The target is the high-potential iron-sulfur protein from Betaproteobacteria.

Target sequence: MADISRRTWLKGIAITAVAVPLAGVATQASAAKNDASRKALQYQDTPKNGNACAGCMQFVPGKDAKSPGGCKVIPGDNEISPNGWCAAWVKKA

Starting binder sequence: MTLKEVAKIMVKKFAGDNEELVDEIVDAVKSKDKEKLEKAKNLAISLAKDEEGKKALTGFFIVLENNMDDLELAEKTAENMVKRIQASS

Folding the sequences together gives this model.
């Protein structure tokens, strides 16, 4: 069960039928990282010069202050650390 | 700084003086025209003279294309990027 190998390249079968057994858990919002945008913006999971995503105007908070969230300039990524940083960091007003 | 001022600095530093390109960037963002912005991005990157410039311009355009719905946020974010770049030179 650890292998969610989507043999995607075989067929569209995986589309779906995926049984919604995951519907009751947050795992349906599968962890996703936008590696291209992270690289272009030099994203790191740690602060830089005391600046962190939690204090950034672009940051989209997750469930609470400690949870991963999103970043408006790194679309589709839901693993952005509130303690992270990127080159687009801009302090909250 | 206005978006135009920020765009002028970025383009001049990494792609060379090109007022037409600056105007295209500003117009694309203000009119929320993603395709126009994409064309401006491709042109800017093609004019960049080294890998550092391509990276900086790529990051700049990522900020713009993801903040077209909030010009003030786009300007503030891009201004901060420019200030960081200028402080490191």
């Amino acid at each position: 069960m650890a292998d969610i190998s989507r043999r995607t390249w075989l067929k569209g079968i995986a589309i779906t039928a995926v049984a919604v057994p995951l519907a009751g858990v947050a795992t349906q919002a599968s962890a996703a990282k936008n590696d291209a945008s992270r690289k272009a913006l030099q994203y790191q999971d740690t602060p830089k010069n005391g600046n962190a995503c939690a204090g950034c105007m672009q940051f989209v908070p997750g469930k609470d202050a400690k949870s991963p969230g999103g970043c408006k300039v790194i679309p589709g990524d839901n693993e952005i650390s509130p303690n992270g940083w990127c080159a687009a960091w801009v302090k909250k007003a | 700084m206005t978006l135009k001022e920020v765009a002028k600095i970025m383009v001049k530093k990494f792609a060379g003086d090109n007022e037409e390109l600056v105007d295209e960037i500003v117009d694309a963002v203000k009119s929320k025209d993603k395709e126009k912005l994409e064309k401006a991005k491709n042109l800017a990157i093609s004019l960049a003279k080294d890998e550092e410039g391509k990276k900086a311009l790529t990051g700049f355009f990522i900020v713009l294309e993801n903040n077209m719905d909030d010009l003030e946020l786009a300007e503030k974010t891009a201004e901060n990027m420019v200030k960081r770049i200028q402080a490191s030179s």

All structures and binding effects described here are computed predictions, and none has been measured.

## Mutant 1

With the starting binder as the current lead, what comes of p.Lys55Glu in helix 4, p.Met68Ile in a loop and p.Thr77Ser in helix 5?

Prediction: The mutant is expected to bind about equally well, so the lead stays. Glu55 forms a salt bridge with target Lys39, while position 68 still has no lasting contact. Ser77 keeps threonine's hydrogen bond to target Gln58 and adds one to the Ala88 backbone, but stops packing against Gln58 and Val90. Other contacts lapse, including binder Asp69's salt bridge, so gains and losses may cancel.

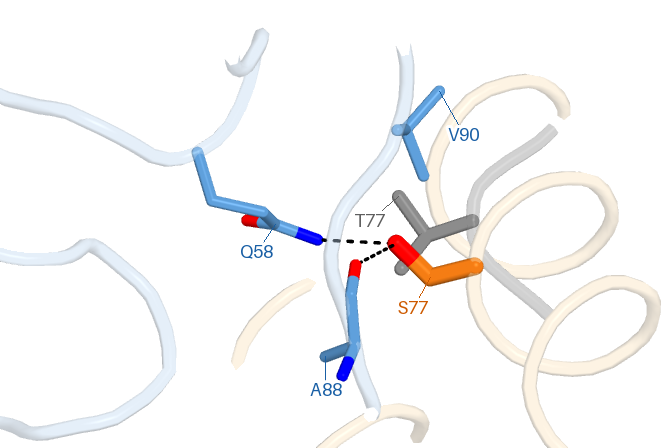
Position 77 in p.Thr77Ser with target Gln58, Ala88 and Val90, showing the old side chain in gray, the new in orange and target residues in blue. Each close-up shows one of several predicted models, with close polar atoms joined by dashes; some don't hold up in repeat predictions, and the text doesn't count them.

## Mutant 2

How does p.Leu73Phe, in helix 5, affect binding?

Prediction: This is a much poorer predicted binder and is set aside. Leu73 rests against target Met57 and Gln58, whereas the mutant cannot be placed reliably on the target. A rigid ring may not fit the space that leucine fills.

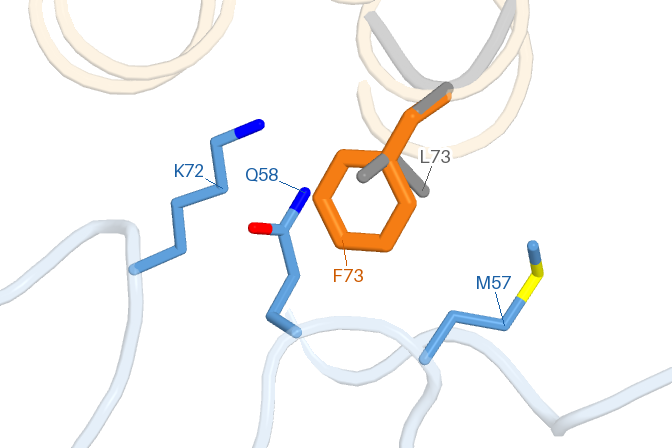
p.Leu73Phe, overlaid on the lead's pose, with target Met57, Gln58 and Lys72.

## Mutant 3

What happens when p.Asp69Phe puts an aromatic ring in the loop between helices 4 and 5?

Prediction: Expected binding hardly changes, and the lead stays. Asp69's salt bridge to target Lys72 disappears, and Phe69 finds no stable partner. That charge pair seems dispensable, perhaps because water weakens surface salt bridges.

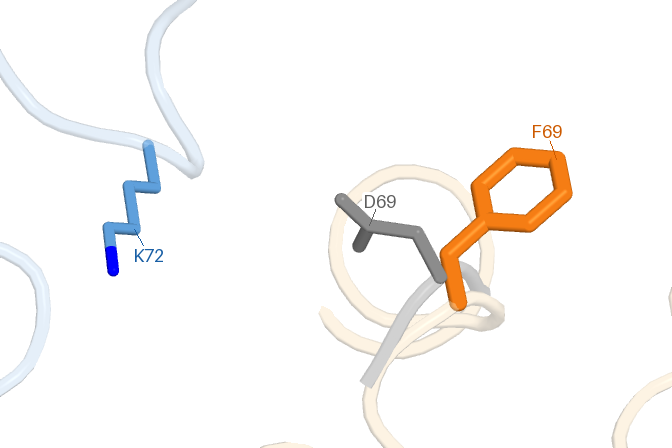
p.Asp69Phe with target Lys72.

## Mutant 4

What does a longer side chain in helix 4, p.Ala56Met, do?

Prediction: The mutant is neither a better nor a poorer predicted binder and is not kept. Ala56 has no lasting target contact, and methionine only grazes target Gln42, probably too lightly to matter.

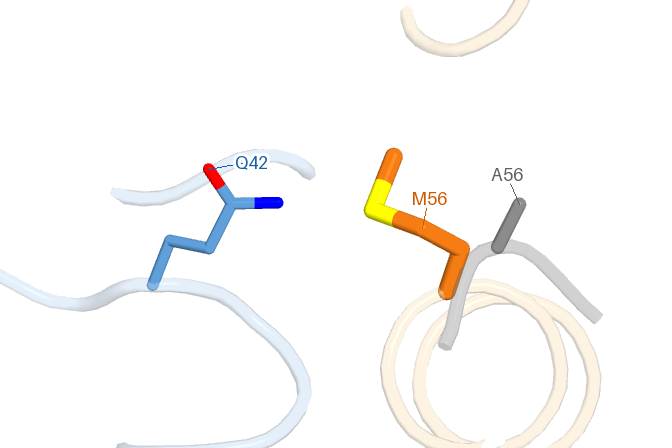
p.Ala56Met with target Gln42.

## Mutant 5

How do p.Thr58Ile in helix 4, p.Asn67Asp in the following loop and p.Leu73Ala fare together?

Prediction: The mutant is expected to be a far weaker binder and is dropped. Its placement is uncertain. In the lead, binder Thr58 only brushes target Ala40, while Asn67 hydrogen-bonds to target Gln58. Alanine is probably too short to replace Leu73's packing, though no substitution is isolated here.

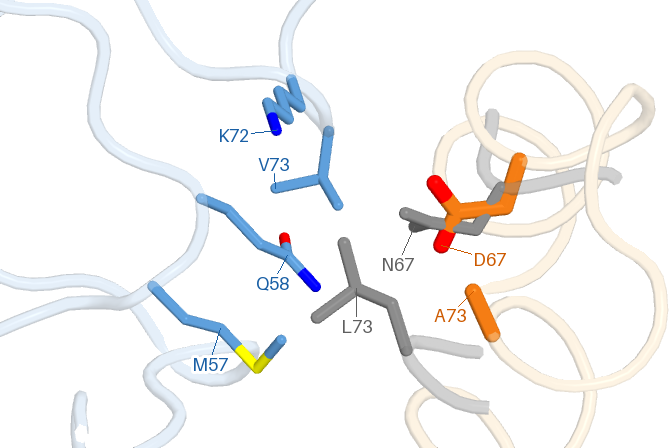
p.Asn67Asp and p.Leu73Ala with target Met57, Gln58, Lys72 and Val73.

## Mutant 6

What follows from the loop substitutions p.Asp69Met and p.Asp70Met, joined by p.Lys76Tyr in helix 5?

Prediction: A much poorer predicted binder results, with no dependable docking position, and the lead stays. Two acidic residues near target Lys72 are gone, and a ring replaces the flexible lysine lying against target Met57. Since mutant 3 tolerates losing Asp69, that salt bridge alone is an unlikely explanation.

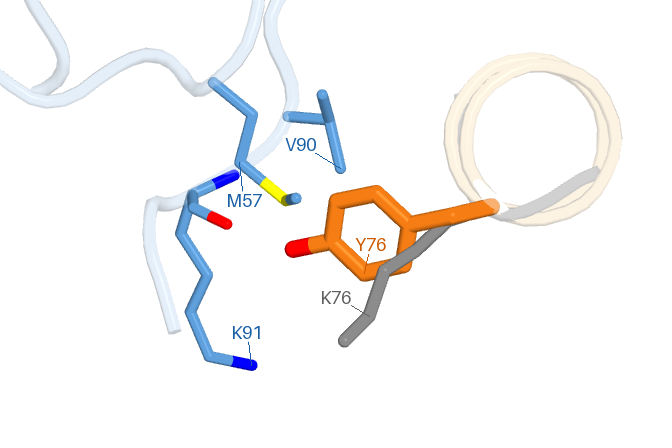
p.Lys76Tyr, overlaid on the lead's pose, with target Met57, Val90 and Lys91.

## Mutant 7

Does exchanging leucine for its isomer, p.Leu73Ile, make a difference?

Prediction: This mutant is expected to be a weaker binder and is not kept. Ile73 still touches target Met57 but no longer Gln58, which also loses its hydrogen bond to binder Asn67 and its packing with Thr77. Isoleucine branches closer to the backbone, so shape appears to matter as well as hydrophobicity.

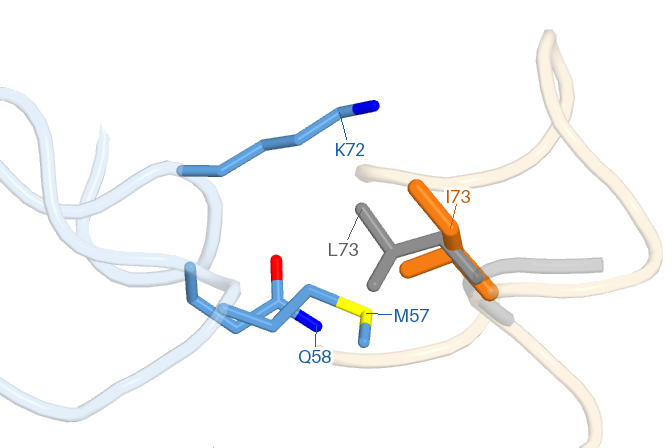
p.Leu73Ile with target Met57, Gln58 and Lys72.

## Mutant 8

And what of tryptophan at the same position, p.Leu73Trp?

Prediction: It makes a far poorer predicted binder, leaving the lead unchanged. As with phenylalanine, no trustworthy complex emerges. The site at target Met57 and Gln58 seems ill suited to aromatic bulk.

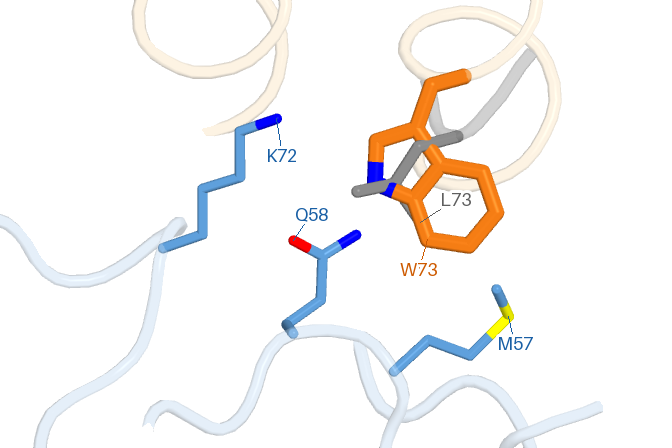
p.Leu73Trp with target Met57, Gln58 and Lys72.

## Mutant 9

What is the effect of p.Asn66Thr in helix 4?

Prediction: Expected binding stays level, and the lead is retained. Threonine lies against target Val73 and Pro75 just as asparagine does, suggesting that either small polar residue can cover this nonpolar patch.

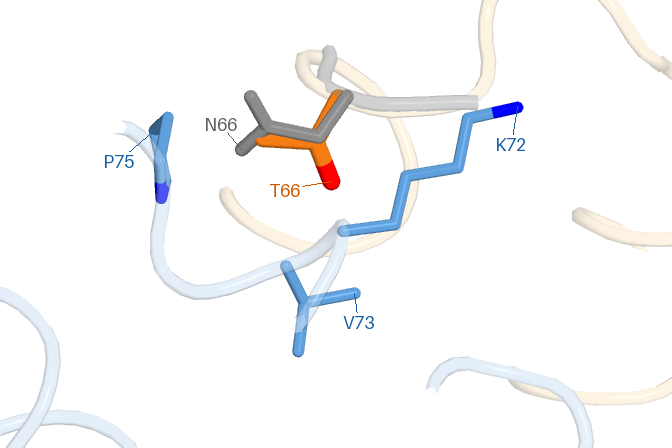
p.Asn66Thr with target Lys72, Val73 and Pro75.

## Mutant 10

How does the binder respond to p.Gly59Leu in helix 4 with p.Lys76Arg and p.Arg84Tyr in helix 5?

Prediction: It is expected to be a much weaker binder, so the lead stays. Leu59 presses on target Leu41, which glycine only skims. Arg76 leaves target Met57 to hydrogen-bond with the Lys91 backbone. Tyr84 gives up arginine's hydrogen bonds to the backbone of target Ala87 and Trp89, instead bonding to Gln42 and packing against Lys48, Trp85 and Ala87. These contacts do not explain the large drop or single out a cause.

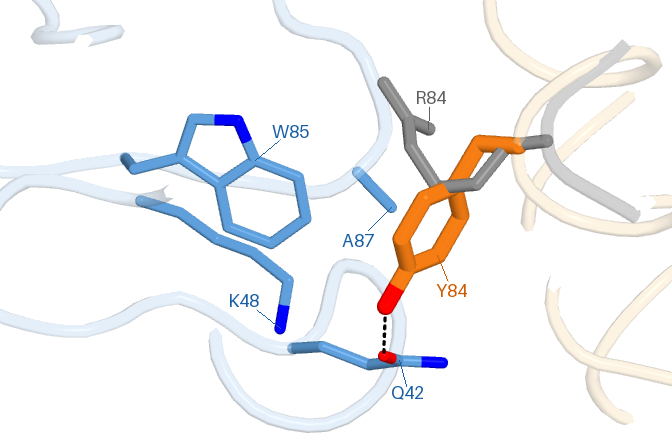
p.Arg84Tyr, with the old binder overlaid on the new pose, beside target Gln42, Lys48, Trp85 and Ala87.

## Mutant 11

What if p.Val63Ala in helix 4 and p.Asp69Glu accompany p.Leu73Phe?

Prediction: The combination is a much poorer predicted binder and is discarded. No reliable arrangement emerges. Val63 has only glancing contact with target Val73 and Ala88, and glutamate preserves the charge at 69. Phe73, which does similar harm alone, could account for the result.

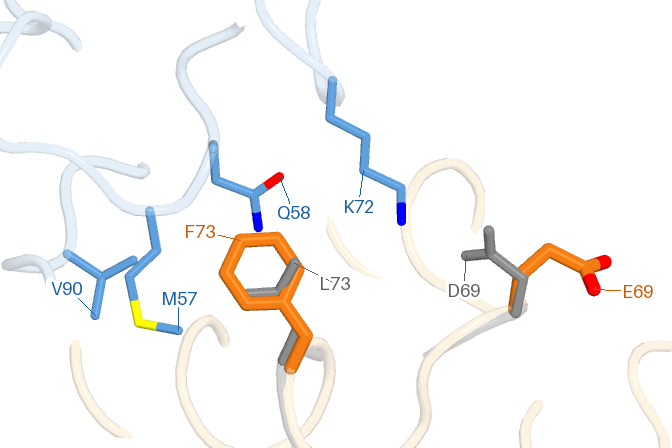
p.Leu73Phe and p.Asp69Glu, overlaid on the lead's pose, with target Met57, Gln58, Lys72 and Val90.

## Mutant 12

Where do p.Asp69His, p.Leu73Met and p.Arg84Ala take the design?

Prediction: This mutant is expected to be a far weaker binder, and the lead stands. Its position on the target is unresolved. It alters the partners of target Lys72, Met57 and Trp85 at once and removes arginine's hydrogen-bonding side chain, so Met73 cannot be judged separately.

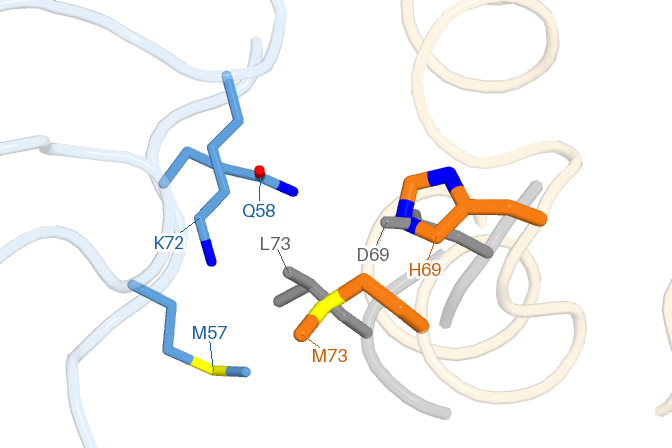
p.Leu73Met and p.Asp69His with target Met57, Gln58 and Lys72.

## Mutant 13

What does the isomer exchange p.Ile62Leu do in helix 4?

Prediction: The mutant is a better predicted binder and becomes the current lead. Isoleucine touches target Leu41 and Val73, whereas leucine touches Leu41 and Ser37. Binder Asn66 also gains packing against target Lys72, although Asn80 leaves Val90. Leucine's shape may sit better against the target helix, and it generally favors a helical backbone.

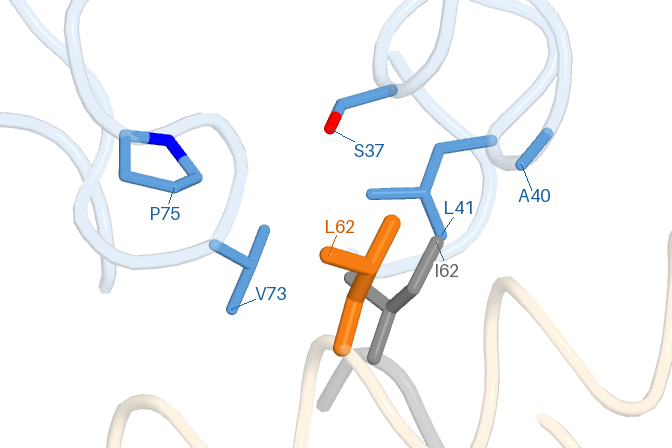
p.Ile62Leu with target Ser37, Ala40, Leu41, Val73 and Pro75.

## Mutant 14

How does this lead take p.Thr2Ser near the N-terminus, p.Lys55Glu and p.Leu62Ile?

Prediction: It becomes a poorer predicted binder, so none is kept. Position 2 stays out of contact. Glu55 trades lysine's packing on target Lys39 and Ala40 for a salt bridge with Lys39. Ile62 leaves target Leu41 for Val73, and Lys72 loses contacts with binder Asn66 and Asn67. Given mutant 13, the return to isoleucine is the likeliest cause.

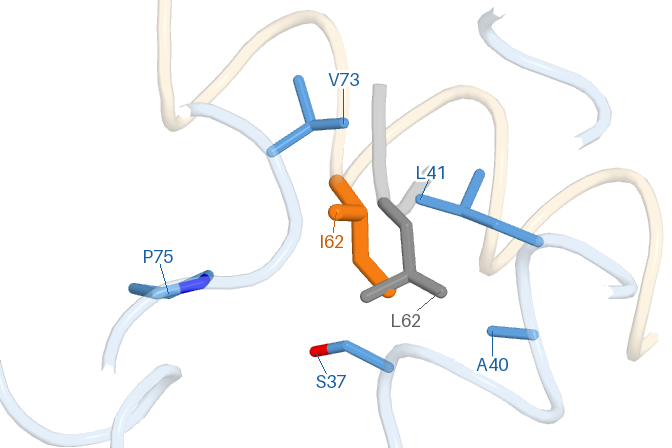
p.Leu62Ile with target Ser37, Ala40, Leu41, Val73 and Pro75.

## Mutant 15

What results from combining p.Leu62Met, p.Val63Ile and p.Asn67Asp?

Prediction: The mutant is expected to be a weaker binder, and the lead stays. Met62 retains contact with target Ser37 and Leu41, while Ile63 shifts from target Val73 to Ala88. Asp67 keeps the hydrogen bond to target Gln58 and turns the one to Lys72 into a salt bridge. The contacts offer no clear explanation for the decline.

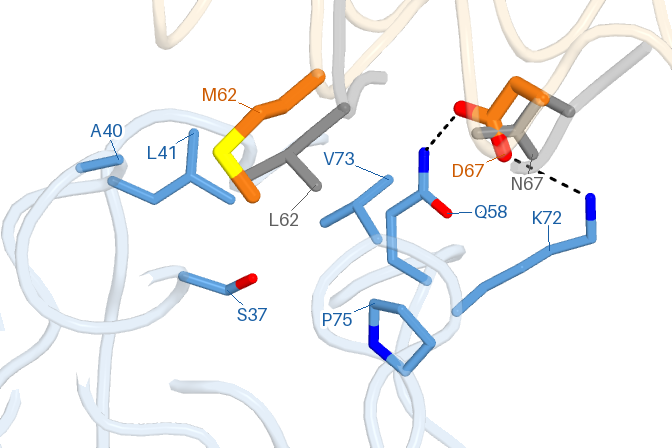
p.Leu62Met and p.Asn67Asp with target Ser37, Ala40, Leu41, Gln58, Lys72, Val73 and Pro75.

## Mutant 16

What happens when p.Val6Ala and p.Phe14Tyr, both in helix 1, join p.Ala56Met?

Prediction: Together they give a better predicted binder, now the current lead. Neither helix 1 position has a lasting target contact before or after, and Met56 again only grazes target Gln42. Binder Met81 gains target Ala87, while Val63 loses Val73. An indirect effect through the binder's fold is possible, but the contacts do not establish why it improves.

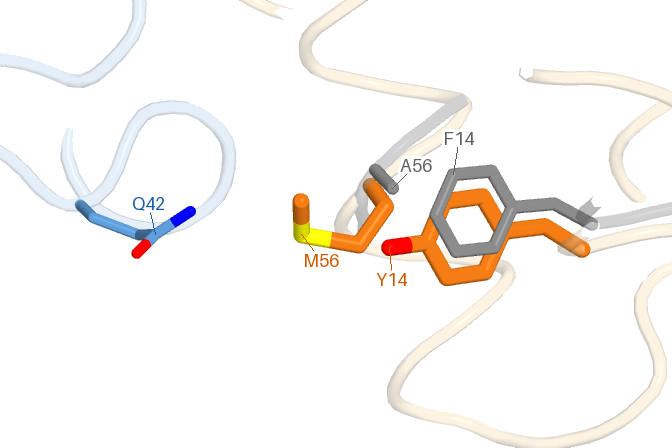
p.Ala56Met and p.Phe14Tyr with target Gln42.

## Mutant 17

How do p.Glu24Met in helix 2, p.Asn66Ile and p.Arg84Tyr perform on this lead?

Prediction: The result is a much poorer predicted binder, which is not kept. No credible binding position emerges. In the lead, Glu24 has no lasting target contact, Asn66 covers target Val73 and Pro75, and Arg84 lies against Trp85. Isoleucine might crowd the site that accepts threonine, but this mutant cannot separate the effects.

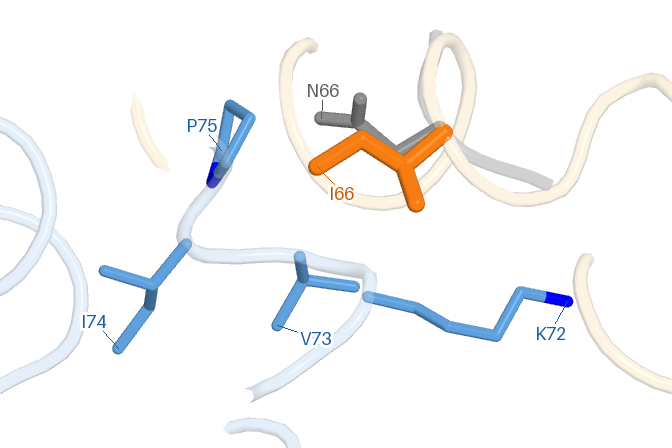
p.Asn66Ile, overlaid on the lead's pose, with target Lys72, Val73, Ile74 and Pro75.

## Mutant 18

What does p.Arg84Tyr do on its own?

Prediction: This mutant is expected to be a stronger binder and takes the lead. Arginine's hydrogen bonds to the backbone of target Ala87 and Trp89 give way to ring packing against Lys48, Trp85 and Ala87. Binder Thr77 and Asn80 also gain packing on target Gln58 and Val90, respectively. A neutral ring may suit a patch of tryptophan and lysine better than a positive charge does. The declines in mutants 10 and 17 therefore probably involve the accompanying substitutions.

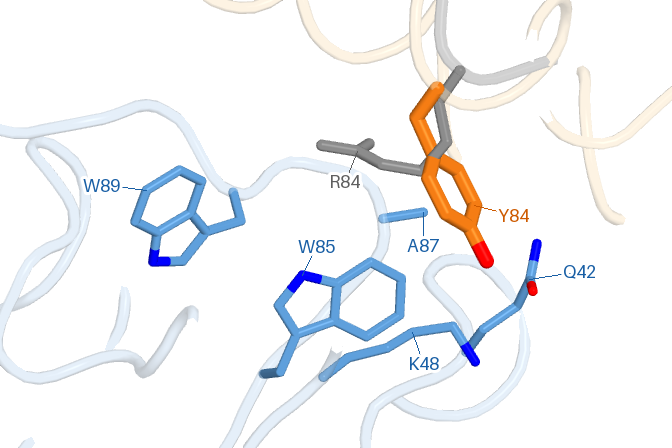
p.Arg84Tyr with target Gln42, Lys48, Trp85, Ala87 and Trp89.

## What the predictions favor

The best design carries p.Val6Ala, p.Phe14Tyr, p.Ala56Met, p.Ile62Leu and p.Arg84Tyr. It is a far better predicted binder than the start, with a confidently modelled interface.

Final binder sequence: MTLKEAAKIMVKKYAGDNEELVDEIVDAVKSKDKEKLEKAKNLAISLAKDEEGKKMLTGFFLVLENNMDDLELAEKTAENMVKYIQASS

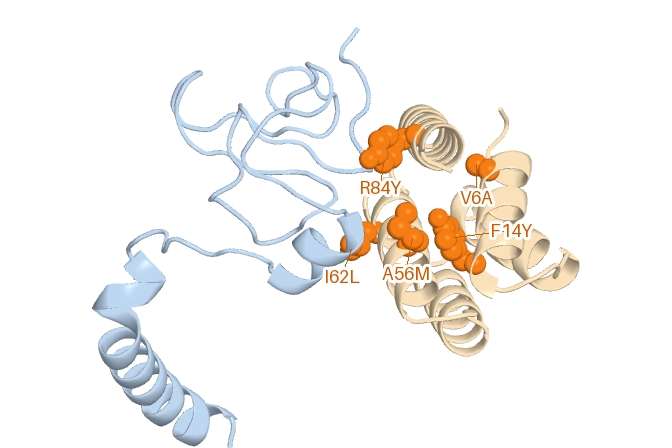
The final complex, with the target in pale blue, the binder in pale orange and side chains that differ from the start as orange spheres.

Binder helices 4 and 5 and their connecting loop carry the interface. The predictions favor leucine at 62 against target Ser37 and Leu41, leucine at 73 against Met57 and Gln58, and tyrosine at 84 against Lys48, Trp85 and Ala87. A small polar residue at 66 suits target Val73 and Pro75, while binder Asn67 and Thr77 supply hydrogen bonds to target Gln58.

The predictions argue against aromatic rings at binder position 73 and isoleucine at either 62 or 73. Salt bridges seem secondary: Asp69's can be lost, and no mutant that adds one improves. Overall, this target appears to favor a close fit of side-chain shape over added charge pairs.